The starting design was a 78-residue minibinder whose two helices lay against the target, a helix-turn-helix domain-containing protein.

Target: MDAMFEAFESLKQEIIQEVLSEVRKELADVKQTNQVSNKTIGVKEACEIIGMSRNPFMAIVKAGKIPYHMAGTHFRFDQRDIEYYKAKMKVKKKVKGISA

Starting design: PKSESEKEVKKEIAEIAKGQVDDKFAELKLRFYKEVKRRSGDSPEKYRDYFKEYKKFNKSLDKLKEELMRRIDSLAED

Co-folded model of the target and the binder:
Amino acid sequence: MDAMFEAFESLKQEIIQEVLSEVRKELADVKQTNQVSNKTIGVKEACEIIGMSRNPFMAIVKAGKIPYHMAGTHFRFDQRDIEYYKAKMKVKKKVKGISA
Amino acid sequence: PKSESEKEVKKEIAEIAKGQVDDKFAELKLRFYKEVKRRSGDSPEKYRDYFKEYKKFNKSLDKLKEELMRRIDSLAED
Repeated sequence: MDAMFEAFESLKQEIIQEVLSEVRKELADVKQTNQVSNKTIGVKEACEIIGMSRNPFMAIVKAGKIPYHMAGTHFRFDQRDIEYYKAKMKVKKKVKGISA
Repeated sequence: PKSESEKEVKKEIAEIAKGQVDDKFAELKLRFYKEVKRRSGDSPEKYRDYFKEYKKFNKSLDKLKEELMRRIDSLAED
């Protein structure tokens, strides 16, 4: 068989293995996030974990993208949900690259 | 039992990975076709022969793409 055609077959297999390896790694990271303590946190701590300032964070919360509950007038979050959202942003950032 | 947020992250991982497969396989098809043209030069006989291999490669790639998509979805649901 021509060396060109073998090279393309090899590239096909490399793509398959690369994609599966990345998916498995990302899923393993999600499993580790699930082991974080079941802690209720406020807006300040949530912003620190995600690495986001308050105003854009609250816009995401009010858009319904992060589960929350109210303790009186204060927004409260399960830390696991905050860590899952952080993981989701990290995955999207890898694919799209960073637009400034 | 898995949280709603966990399920959403796993689904996002799967959808992004499937988009990457589409893009990478489309690029690979383009690269193969470009190599067909490069090796064929101005020879219709070489073009015909290399293009047959290109078509076989594309059919194989399409089959594997669908299998890989199903496998990605399966991994995300575990």

Both binder helices followed the target's N-terminal helical stretch, from M4 and F8 along to V23 and L27. The beginning of binder helix 1 also reached a second target surface, running from D81 to V95. All structures here were generated by computer, and the binding effects were predicted from them, not measured. Each variant was built on and compared with the working design, meaning the best so far.

E6M/I13E/F57Y made predicted binding far worse. Binder E6 had rested on target Y84, I13 on target E26, L27 and V91, and F57 on target F8, E9 and K12. No reliable pose emerged, but putting a charge in I13's largely nonpolar site is a plausible cause.

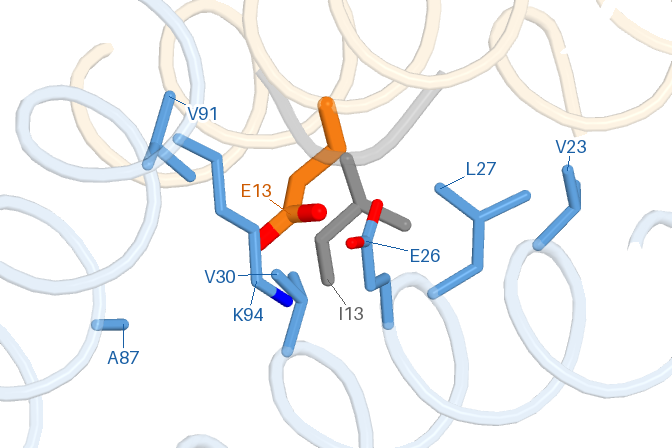
I13E near target E26, L27 and V91, with the old side chain gray, the new one orange and target residues blue. Here and below, any dashes link polar atoms that lie close in one sampled model; the discussion ignores those that don't recur across predictions.

So here's the deal with Q20K/K24R/S60N/L64I: it was predicted to bind better. Binder K20 gained a salt bridge to target E22, while binder R24 preserved the one to target E18. N60 gave up serine's hydrogen bond to target K12, and I64 only grazed the target. Matching the acidic patch probably helped, though no substitution was tested alone. This became the working design.

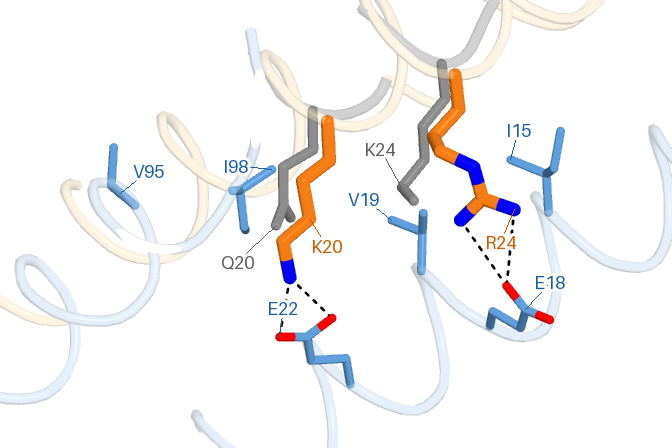
K24R and Q20K beside target I15, E18 and E22.

Predicted binding after S5A/E6R/F57D was sharply reduced, and the binder could not be placed reliably. Alanine cannot make serine's hydrogen bond to target D81, and aspartate seems a poor replacement for a ring that had lain against target F5 and F8.

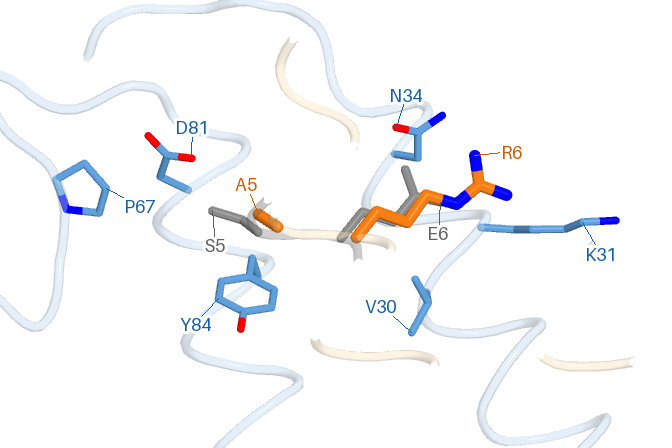
E6R and S5A with target V30, D81 and Y84.

Relative to the working design, S5M/K52S/K56R/R71E seemed to leave modelled complex formation unaffected. Binder M5 traded the hydrogen bond to target D81 for broader contact with target P67, D81, Y84 and Y85. Binder E71 turned a like-charge pairing with target R24 into a salt bridge, R56 stayed on target F5, and position 52 remained off the interface. The contacts don't explain the lack of gain, and nothing was kept.

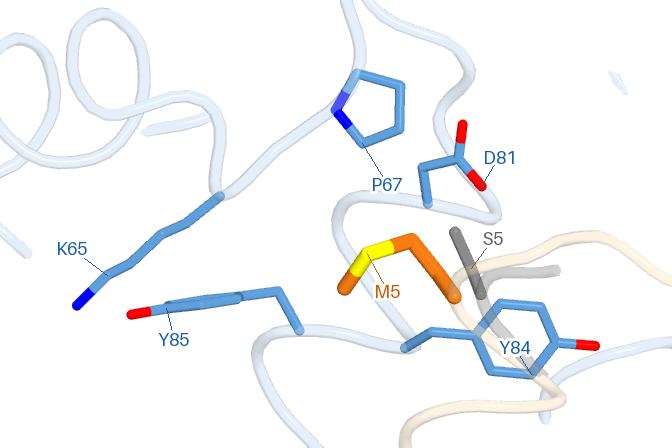
S5M among target P67, D81, Y84 and Y85.

When S5M/F32Y was introduced, the computed verdict for binding was essentially no change. Methionine filled the same site, while binder positions 32, 53 and 56 lost contact with target F5. Gains and losses may have cancelled, and the working design stood.

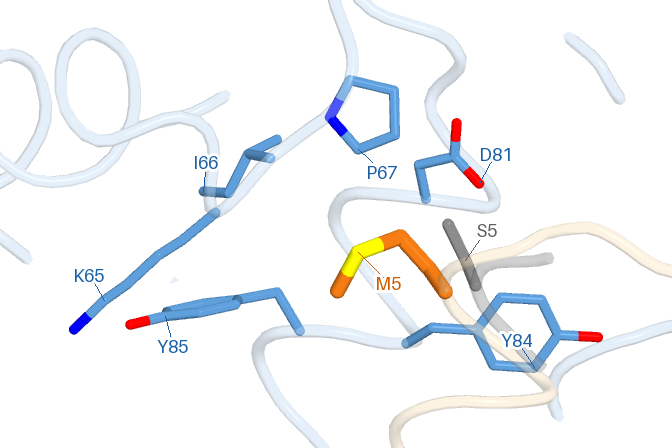
S5M facing target I66, P67, Y84 and Y85.

S5M/I16V improved the binder's predicted affinity, and both substitutions were carried forward. M5 again reached target P67 and Y85, the smaller V16 still touched target V91 and V95, and binder E12 picked up target K88. Since S5M had brought no gain in other company, valine may have mattered, or the earlier partners may have masked a benefit from methionine.

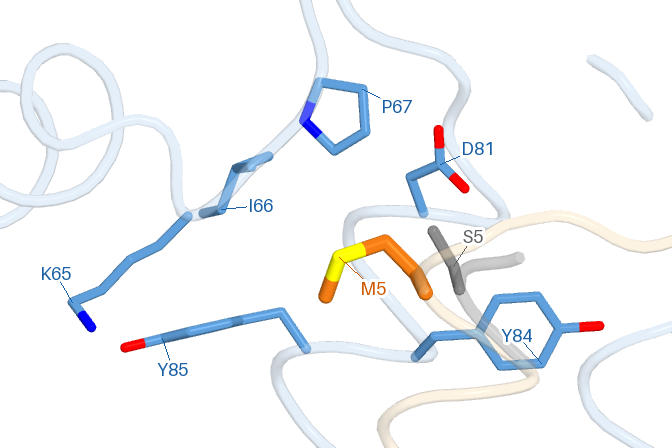
S5M next to target P67, D81 and Y85.

The story with F32Y/L61I/L68F was that it was expected to bind about the same, so it was set aside. Binder Y32 added target F5, I61 stayed against target K12, and the larger F68 extended to target V19. Binder L75 lost target V23, perhaps offsetting the extra contact.

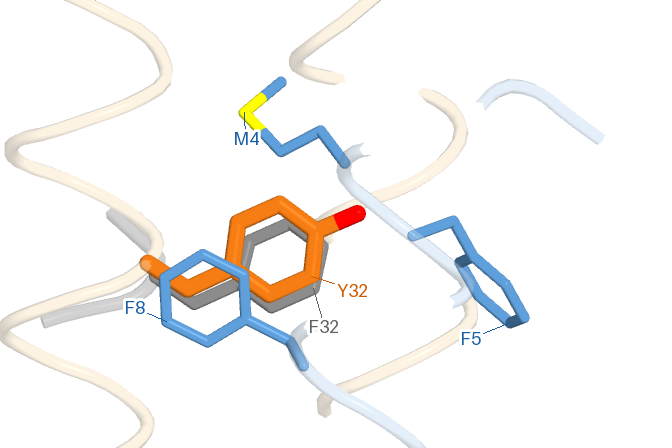
F32Y against target M4, F5 and F8.

Modelled binding after V9D/F25M/F32M fell steeply. Binder V9 had nestled among target V30, Y84 and K88. Aspartate lost V30, although it made a hydrogen bond to Y84 and a salt bridge to K88. Binder M25 nearly let go of target I15, M32 kept its neighbors, and E8 lost its own bridge to target K88. Stripping water from a carboxylate is costly, and the new polar bonds may not have repaid that.

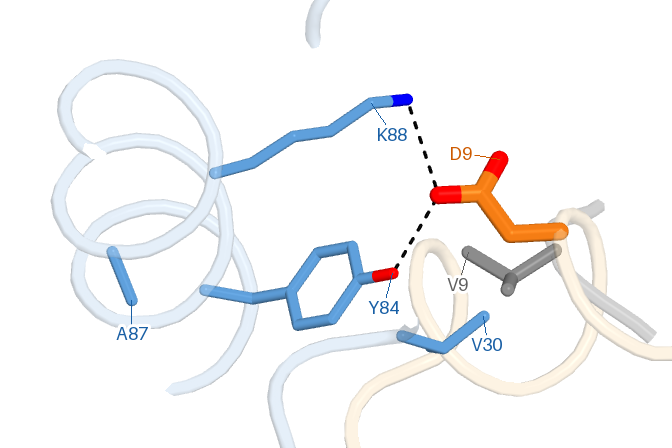
V9D amid target V30, Y84, A87 and K88.

Compared with the working design, S3Y/F57S/I64D appeared to disfavor the predicted complex. Binder Y3 found no steady partner, and S57 only brushed target F5, where phenylalanine had covered target F5, F8 and E9. Binder D64 left target I16 for a salt bridge with target K12, but sat near the target's acidic E9. Lost nonpolar contact and repulsion could both have contributed.

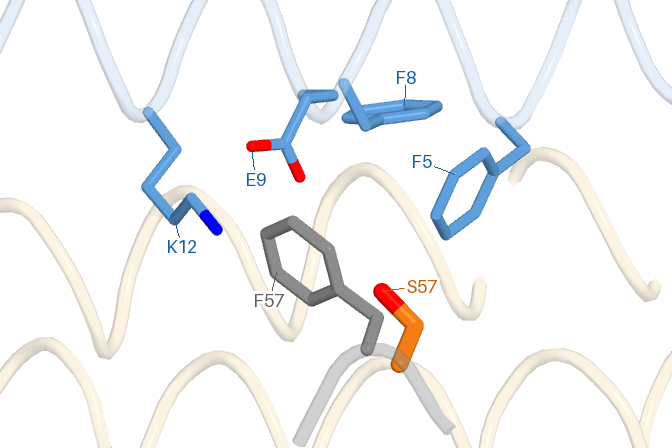
F57S opposite target F5, F8 and E9.

With I13L/V16I/R24W, the predicted verdict was severe impairment, with no trustworthy pose. V16I merely restored a previously tolerated residue, so suspicion falls on the others. Tryptophan cannot form the salt bridge to target E18, and leucine's different branching may fit poorly between target L27 and V91.

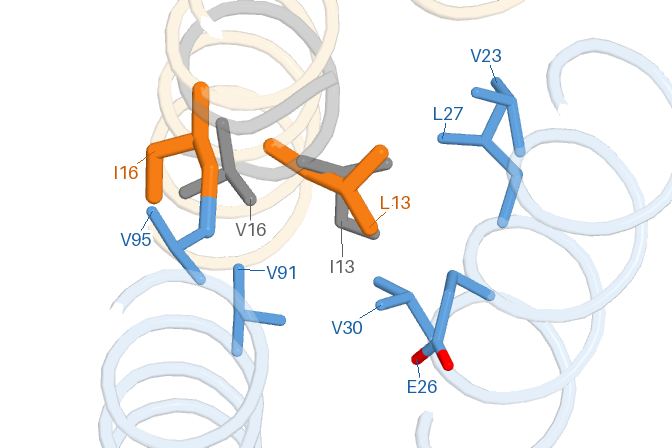
I13L and V16I alongside target L27, V91 and V95.

R39K/D49N/I64H made no real difference to computed binding and was not retained. Binder K39 still met target M4, and N49 had no steady contact. H64 exchanged contact with target I16 for a hydrogen bond to target K12, apparently an even trade.

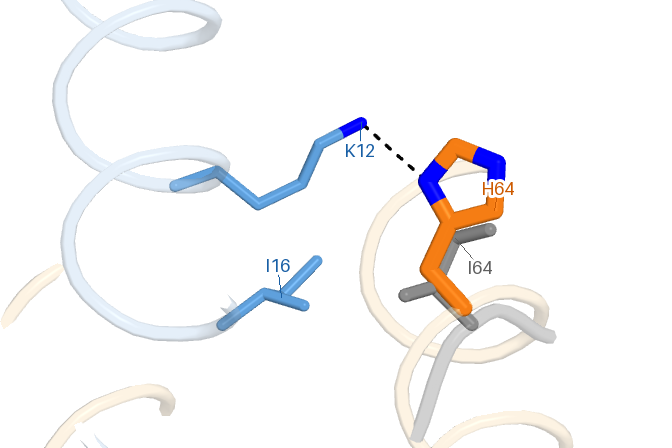
I64H by target K12 and I16.

As for M5L/I13K, it was predicted to bind far worse. Binder L5 fell short of target P67. K13 formed a salt bridge with target E26 but lost target V23 and L27, and binder V16 slipped off target V91. As with I13E, a charge seemed ill suited to this nonpolar site, though M5L may share the blame.

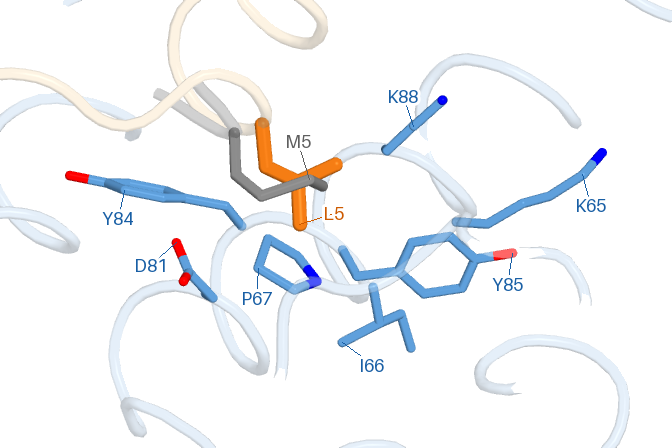
M5L with target P67, Y84 and Y85.

Expected binding after E8Q/K20P/K56M/I72W dropped drastically, leaving no dependable pose. The substitutions removed the charges that had paired binder E8 with target K88 and binder K20 with target E22. Proline may also have disrupted helix 1, since it lacks the backbone hydrogen that helical bonding needs.

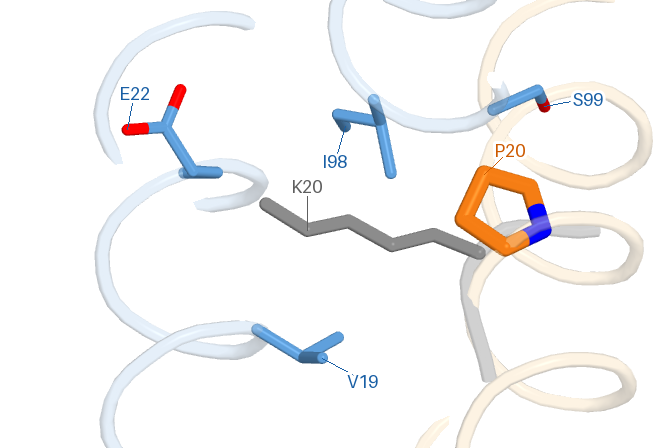
K20P near target V19 and E22.

Against the working design, E8A/K10Y/R24N/L28N seemed to weaken the modelled complex. Binder Y10 added contact with target K31, but the salt bridges to target K88, E18 and E22 disappeared. Binder N28 kept only target L11, where leucine had also touched target F8 and K12. Those losses probably outweighed the gain.

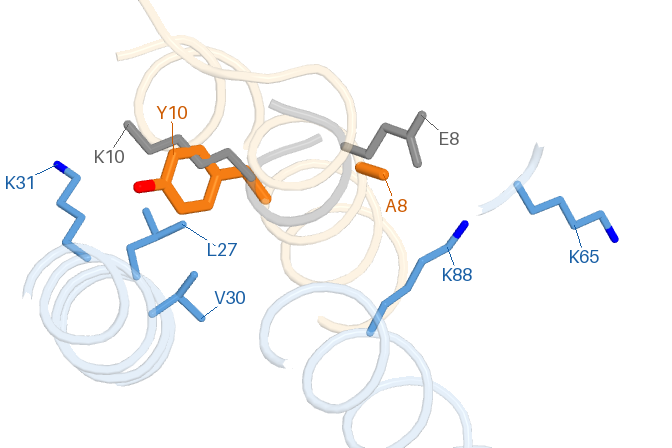
K10Y and E8A with target L27, K31 and K88.

Once E6K/K10N/Y50F/L75V went in, the computed verdict was much poorer binding. Binder K6 remained on target Y84, but N10 lost target V30, F50 lost target M1, and the shorter V75 scarcely reached target V23. Several small losses along the interface may have added up.

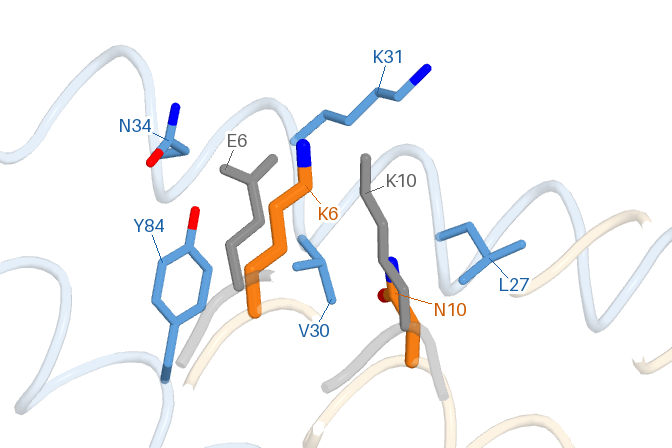
E6K and K10N beside target L27, V30 and Y84.

G19A/F32Y left predicted binding about where it was, and was not adopted. Binder position 19 had no steady target contact either way, and Y32 met target M4 and F8 just as phenylalanine had. Every variant containing F32Y came out level, suggesting the added hydroxyl was tolerated.

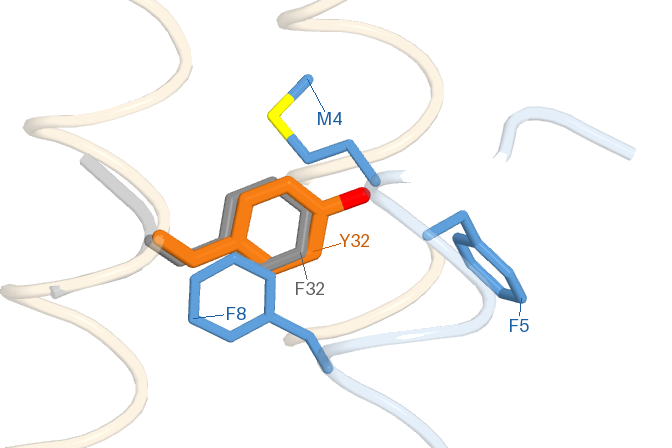
F32Y next to target M4, F5 and F8.

Here's how K10R/D23K/A26S went: it was predicted to bind better, and became the working design. Binder R10 kept target L27 but lost target V30, while binder positions 23 and 26 stayed off the interface. Binder E6 gained a hydrogen bond to target Y84, but that bond had also appeared in poorer variants, so the contacts don't readily explain the gain.

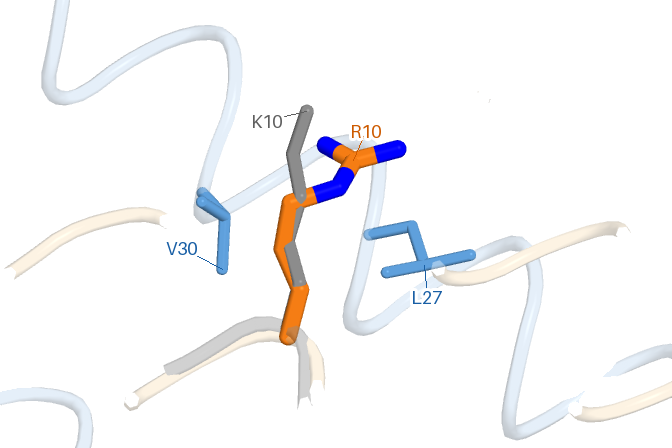
K10R near target L27 and V30.

That left S5M/K10R/I16V/Q20K/D23K/K24R/A26S/S60N/L64I as the best design overall, with a confidently modelled interface and far better predicted binding than the start.

Final design: PKSEMEKEVRKEIAEVAKGKVDKRFSELKLRFYKEVKRRSGDSPEKYRDYFKEYKKFNKNLDKIKEELMRRIDSLAED

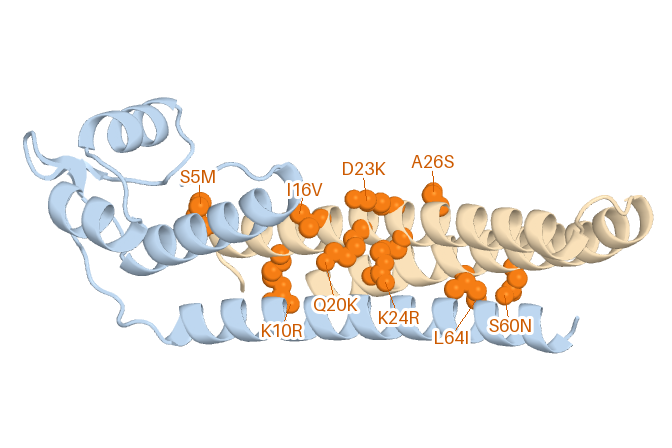
The whole final complex, with the target pale blue, the binder pale orange and side chains that differ from the start as orange spheres.

For this target, the predictions favor a long nonpolar binder face edged with complementary charges. At one end, that means methionine at binder position 5 reaching target P67 and Y85, with branched nonpolar V9, I13 and V16 covering target L27, V30, V91 and V95. At the other, it means leucine at 28 and aromatic rings at 32 and 57 around target M4, F5 and F8. Along the edges, they favor positive side chains at binder 20 and 24 for target E22 and E18, and glutamate at binder 8 for target K88.

Because substitutions came in groups, these preferences are inferences. The predictions argue against charges at binder 9 or 13, small polar residues at 28 or 57, and proline within helix 1. A new salt bridge looks worthwhile only when the nonpolar contacts around it survive.